# Fitting a minibinder to a bacterial thioesterase superfamily protein

The surface covered by this binder, on a bacterial thioesterase superfamily protein, comprised the end of a helix, a neighbouring strand and loops rich in acidic side chains. The binder was a helical miniprotein of 90 residues. All structures and binding effects described here were predicted by computation, and none was measured.

Target sequence: MSAIQDLYAPEYSHCWGCGAAHPYGLHLKSYLSDDHAYCYCHHTPDAVYTGGVPDNLYGGFIAMLFDCHGTAAAAALYLAAHEEELTAESLQRFITAHLEVDYLAPTPMGVELEIRAYPVEVTDRKVILSLELHCGERITARGKMVAVKHRRPAAE

Starting binder sequence: NNEGGLDVTDDMSMEELYAIARRLHAAIEATLREAEGRAGTPQDRENVERIRRLRNFLQMSFVIRDRNILRRFLRRITERFRAFRREVFQ

In silico complex, binder last:
Amino acid sequence: MSAIQDLYAPEYSHCWGCGAAHPYGLHLKSYLSDDHAYCYCHHTPDAVYTGGVPDNLYGGFIAMLFDCHGTAAAAALYLAAHEEELTAESLQRFITAHLEVDYLAPTPMGVELEIRAYPVEVTDRKVILSLELHCGERITARGKMVAVKHRRPAAE
Amino acid sequence: NNEGGLDVTDDMSMEELYAIARRLHAAIEATLREAEGRAGTPQDRENVERIRRLRNFLQMSFVIRDRNILRRFLRRITERFRAFRREVFQ
Repeated sequence: MSAIQDLYAPEYSHCWGCGAAHPYGLHLKSYLSDDHAYCYCHHTPDAVYTGGVPDNLYGGFIAMLFDCHGTAAAAALYLAAHEEELTAESLQRFITAHLEVDYLAPTPMGVELEIRAYPVEVTDRKVILSLELHCGERITARGKMVAVKHRRPAAE
Repeated sequence: NNEGGLDVTDDMSMEELYAIARRLHAAIEATLREAEGRAGTPQDRENVERIRRLRNFLQMSFVIRDRNILRRFLRRITERFRAFRREVFQ
């Protein structure tokens, strides 16, 4: 199964967080679940991304995880709502119009994290998502994203 | 009954479509319990997972806010549900 970001058009593959073509980026990979009900991404942050306390992950890094995963999830869940197959040809670009992050507890360094995105609202041009950052059995942050469809197709 | 009252028409309102979604959810839940009661072979267990995934996917219907998208979605899920029942329960 291909990661959602691997299906992005080449001209939209340069994000530092998740762009497959960024030479120095993290190359975050997001996937649609088997039941098509949510999207997920796993990532272990590099040890350099500490917050103000060395044992804890930088809060801005969490917001970046939510932003990158959220726009990918919006594109996949939009297609799921339309009963359309997720392919490079069908994928439509979504961009962040709004992102909120609630930091519930410190996220320790050195742990493989799972970011989950669930649809909250789907219209023709917009997807609203709820986001969760899972650190083992605990959710250490929650987010909300409003993603809107980009007007210019990747081929243009 | 669980299989009746699932027909989606072109002129249904959002509220009528959500009512269809709730009926479909109840029918799928009942079928899931039926499938779980038969789970003795690998195929039986795979059938349980198939209908469980369909139930989970149906939750999308409750977040769709566009009438045309929801109408199409529900028709397709109903078709998949009926096909599952014919294949597994005849």

In the starting model, the binder's second helix ran from the target loop carrying Asp34, Asp35 and His36 to the target strand around Val122. Its third helix lay against target Ala81, His82 and Glu83. Each candidate made one change to the incumbent, the best design so far, and was compared with it.

## The target helix and the binder's periphery

Changing Arg76 to Lys in the binder's third helix left predicted affinity about the same. Both side chains rested against target Glu83, and both are long and positively charged, which probably made them interchangeable here. Arg76 stayed.

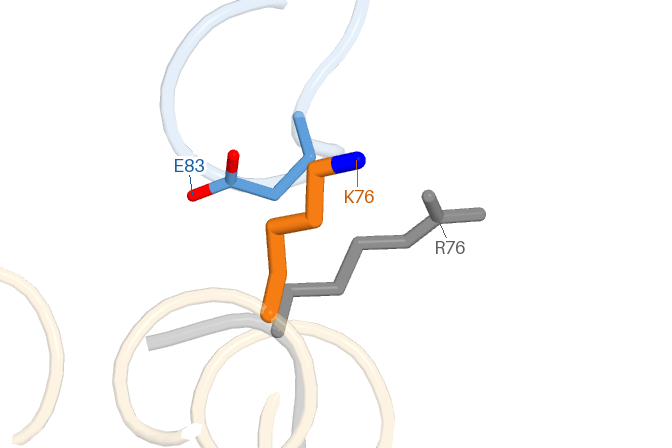
Binder Arg76 to Lys beside target Glu83, with the old side chain in gray, the new one in orange and the target in blue. Here and below, any dashes link polar atoms that lie close in one sampled model; some don't hold up in repeat predictions, and the text doesn't count them.

Phe73 to Val, in the same helix, gave a much poorer predicted binder. The aromatic ring had lain against target Ala81, whereas the valine candidate could not be placed on the target with confidence. Valine is short and less suited to helices, so it may have left a gap or unsettled the fold. Phe73 was kept.

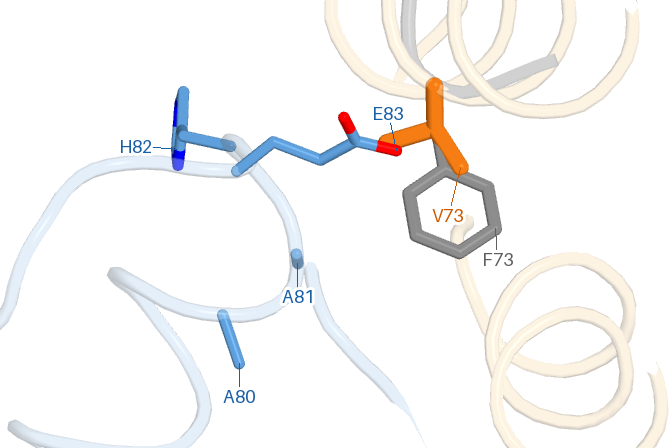
Binder Phe73 to Val, with target Ala80, Ala81, His82 and Glu83.

With Asp11 to Gly, the modelled interaction was essentially unchanged. This binder loop position made no consistent contact with the target in either form, so removing its charge apparently cost little. The change was not adopted.

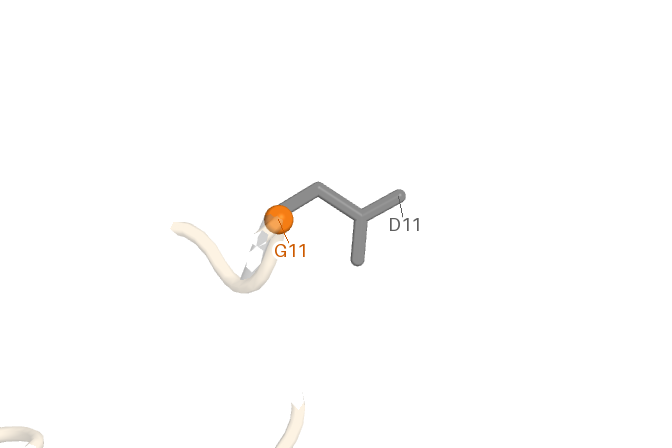
Binder Asp11 to Gly, with no target residue near enough to draw.

Met60 to Trp, in the binder's second helix, was expected to reduce affinity sharply. Methionine had fitted against target Leu77, Ala81 and Pro119, a nonpolar patch between helix and strand. With tryptophan, no reliable binding arrangement emerged. A flexible chain can adapt to such a patch, and the rigid indole was probably too bulky. The incumbent stood.

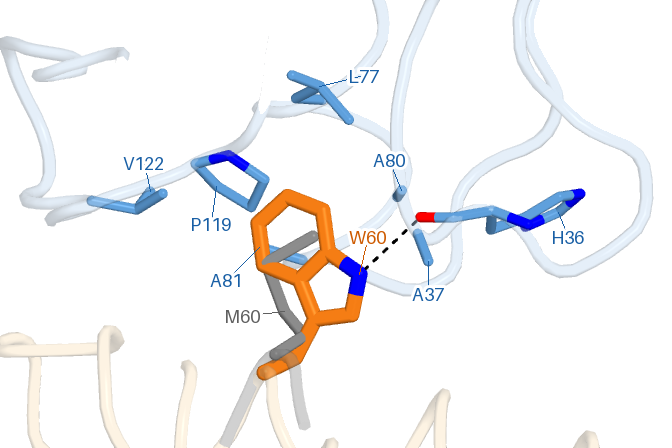
Binder Met60 to Trp among target residues including Leu77, Ala81 and Pro119.

Predicted affinity was lower for Ile69 to Val, in the binder's third helix. Isoleucine had touched target Ala81 and His82, but valine, one carbon smaller, reached only His82. Binder Phe73 also lost its contact with Ala81, while binder Arg65 gained one with target Thr123. Looser packing over the target helix was the likely cost, and the change was dropped.

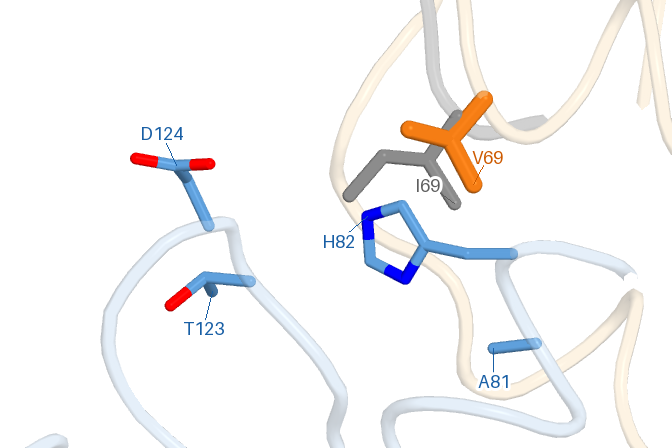
Binder Ile69 to Val, with target Ala81, His82, Thr123 and Asp124.

Ile69 to Phe made the modelled interaction far weaker. In place of isoleucine's fit against target Ala81 and His82, there was no dependable model of the complex. Together with the valine result, this suggested a site sensitive to size and shape, which valine underfilled and a ring crowded. Ile69 remained.

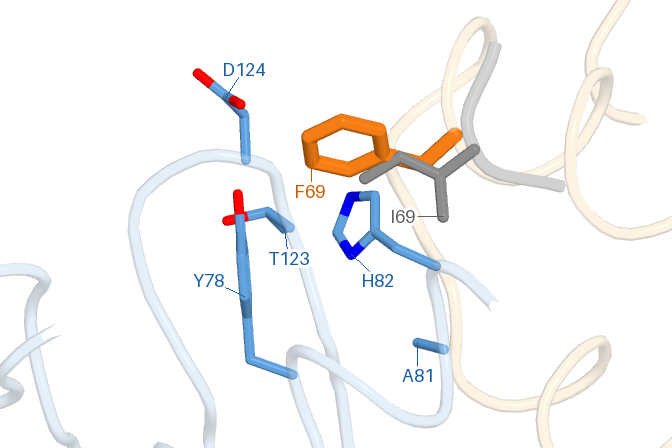
Binder Ile69 to Phe near target residues including Tyr78, Ala81 and His82.

## The acidic loops and the strand edge

Phe57 to Arg, in the binder's second helix, produced a better predicted binder. The ring had leaned on target His36, Ala80 and Glu83. Arginine gave up Ala80 but stayed against His36, hydrogen-bonded to it and formed a salt bridge with Glu83. A positive hydrogen-bond donor plausibly suited these polar, acidic surroundings better than a hydrocarbon ring. This candidate became the incumbent.

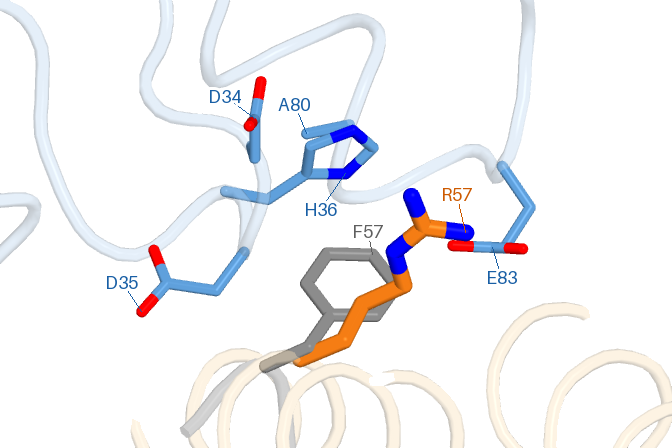
Binder Phe57 to Arg, with target Asp34, Asp35, His36, Ala80 and Glu83.

The candidate carrying Asp66 to Phe was expected to be a much weaker binder. In the loop between the binder's second and third helices, aspartate had only grazed target Val122, Thr123 and Asp124. Phenylalanine settled against Asp124, binder Arg65 reached Thr123, and binder Arg72 hydrogen-bonded to the backbone of target His82. These added contacts did not explain the loss. Aspartate often caps the start of a helix and may have done so here. It was retained.

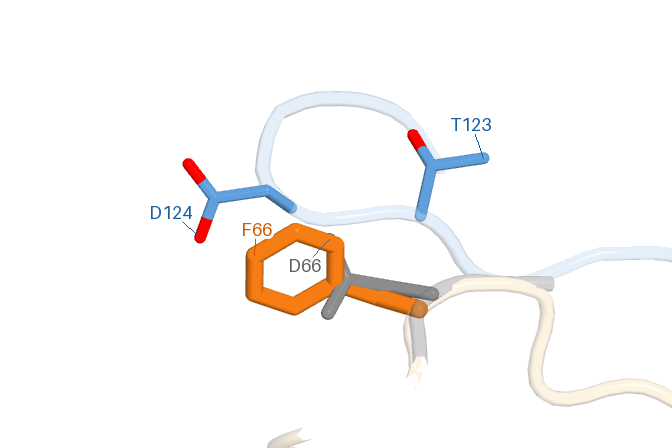
Binder Asp66 to Phe beside target Thr123 and Asp124.

Arg76 to Lys, now made alongside Arg57, again had little effect on predicted affinity. Lysine kept the contact with target Glu83 and added a hydrogen bond to the backbone of target His82. Meanwhile binder Arg57 exchanged its bonds to target His36 and Glu83 for a hydrogen bond to the Asp34 backbone and contact with Asp35, and binder Met60 parted from target Leu77. Gains and losses may have balanced, and the incumbent stayed.

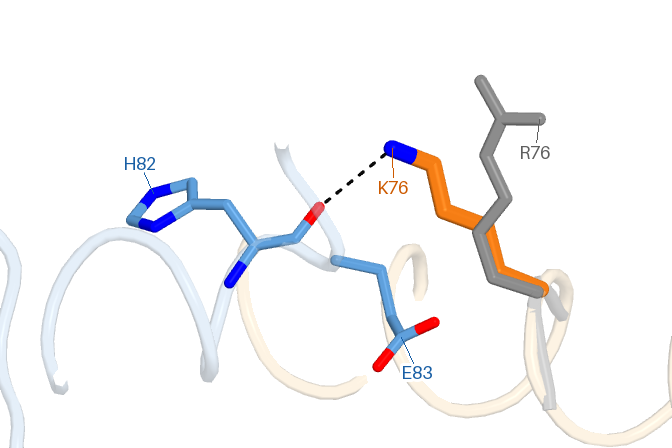
Binder Arg76 to Lys, with target His82 and Glu83.

Asp44 to Glu gave neither a better nor a poorer predicted binder. The change preserved the charge at a second-helix position where neither residue steadily engaged the target. It was not carried forward.

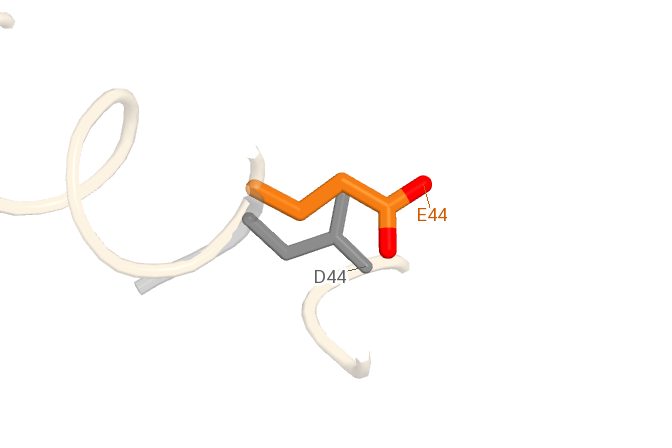
Binder Asp44 to Glu, with no target residue close enough to show.

The modelled interaction held about level after Arg65 to Asn, in the binder's connecting loop. Both residues touched target Glu121 and made a backbone-to-backbone hydrogen bond with target Val122. That bond needs no particular side chain, which may explain the tolerance. Asparagine also hydrogen-bonded to Glu121, while binder Arg57 again traded its bonds to target His36 and Glu83 for contacts with Asp34 and Asp35, and binder Met60 lost target Leu77. Arg65 was kept.

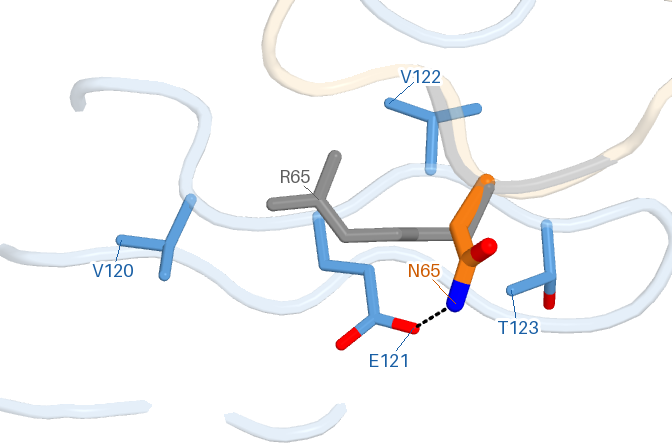
Binder Arg65 to Asn along target Val120, Glu121, Val122 and Thr123.

## The polar rim and the helices around it

Ile77 to Gln, in the binder's third helix, was expected to enhance affinity. Isoleucine had merely brushed target Glu83, whereas glutamine hydrogen-bonded to it. Binder Arg72 also gained a hydrogen bond to the backbone of target His82. An amide can donate to a carboxylate as a nonpolar side chain cannot, which probably contributed. Gln77 joined Arg57 in the incumbent.

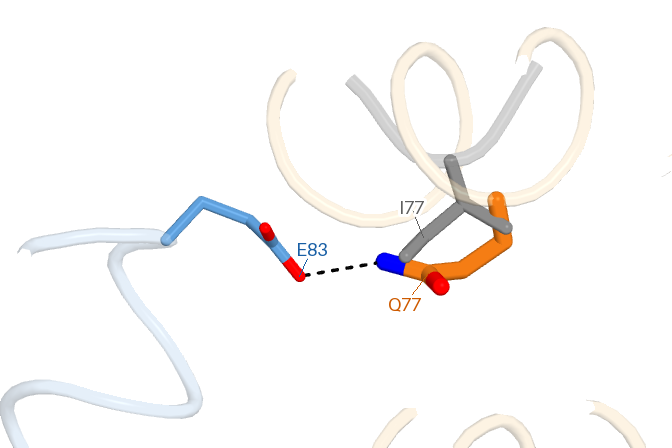
Binder Ile77 to Gln beside target Glu83.

After Arg57 to Glu, predicted affinity was much lower. The contacts with target His36 and the salt bridge to Glu83 disappeared, leaving glutamate against target Asp35, and binder Arg72 lost its bond to target His82. Repulsion from the acidic loops was a likely cause, consistent with the earlier preference for arginine over neutral phenylalanine. Arg57 stayed.

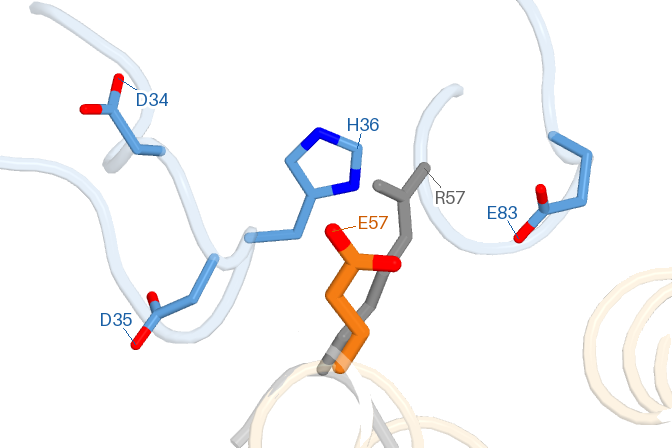
Binder Arg57 to Glu, with target Asp34, Asp35, His36 and Glu83.

Arg72 to Tyr, in the third helix, yielded a comparable predicted binder. Arginine's hydrogen bond to the backbone of target His82 gave way to tyrosine packing against His82 and Glu83. One kind of contact seemingly compensated for the other, and the incumbent was unchanged.

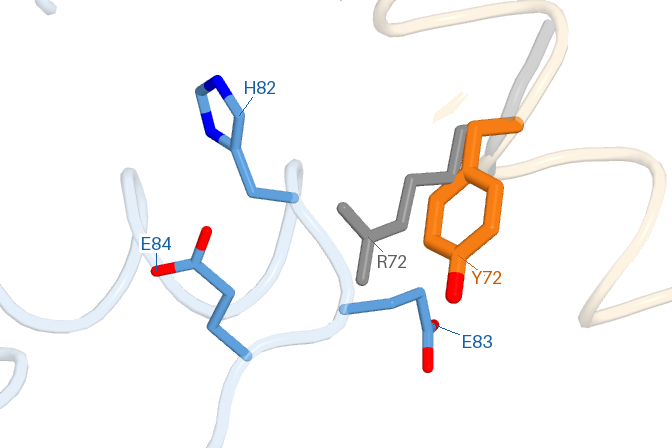
Binder Arg72 to Tyr, with target His82, Glu83 and Glu84.

The modelled interaction got weaker with Asn56 to Asp, in the binder's second helix. Asparagine had touched target Asp35 and hydrogen-bonded to it. Aspartate kept the contact but lost the bond and brought two negative charges together. Since the side chains are nearly identical in shape, this chemical mismatch was the probable cause. Asn56 was retained.

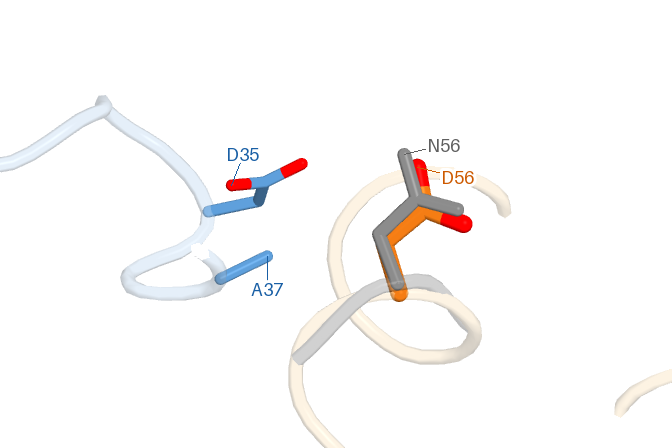
Binder Asn56 to Asp near target Asp35 and Ala37.

Leu32 to Val made no appreciable difference to predicted affinity. Neither side chain had a lasting target contact from this position in the binder's first helix, and the fold apparently tolerated the smaller residue. The change was set aside.

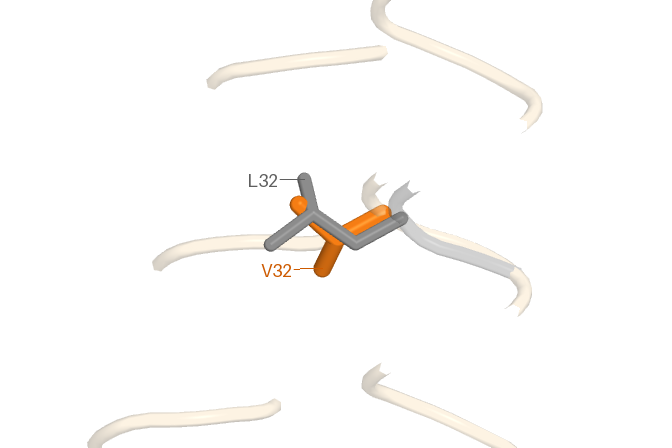
Binder Leu32 to Val, with no target residue within drawing range.

## The interface as a whole

The best design carried Phe57 to Arg and Ile77 to Gln. It was expected to be a much stronger binder than the starting design, and its interface was modelled with confidence.

Final binder sequence: NNEGGLDVTDDMSMEELYAIARRLHAAIEATLREAEGRAGTPQDRENVERIRRLRNRLQMSFVIRDRNILRRFLRRQTERFRAFRREVFQ

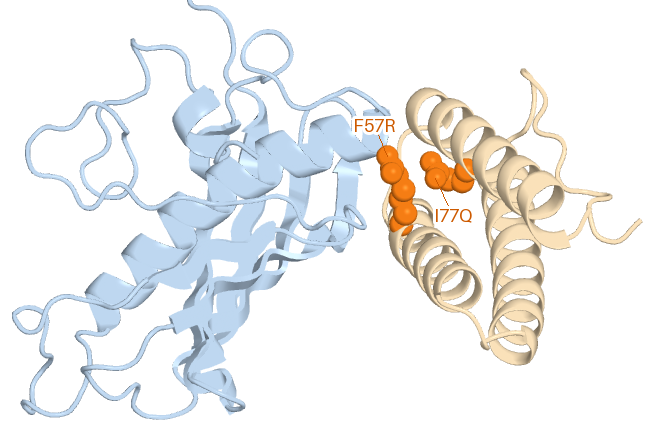
The final complex, with the target in pale blue, the binder in pale orange and the changed side chains, Arg57 and Gln77, as orange spheres.

The predictions favored a closely fitted nonpolar centre, with binder Met60, Ile69 and Phe73 gathered around target Ala81. Beside it, binder Val63 and Arg65 made backbone hydrogen bonds with target Val122, and position 65 accepted asparagine as well.

At the rim, they favored hydrogen-bond donors and positive charges: binder Asn56 facing target Asp35, and binder Arg57, Gln77, Arg80 and either Arg or Lys at 76 around target Glu83. Arg57 could switch partners without an evident penalty, so its charge may have mattered more than any single bond.

The binder changes to avoid, by these predictions, were bulky rings at 60 and 69, shortening to valine at 69 or 73, negative charge at 56 or 57, and phenylalanine in place of Asp66, even though that aspartate scarcely met the target.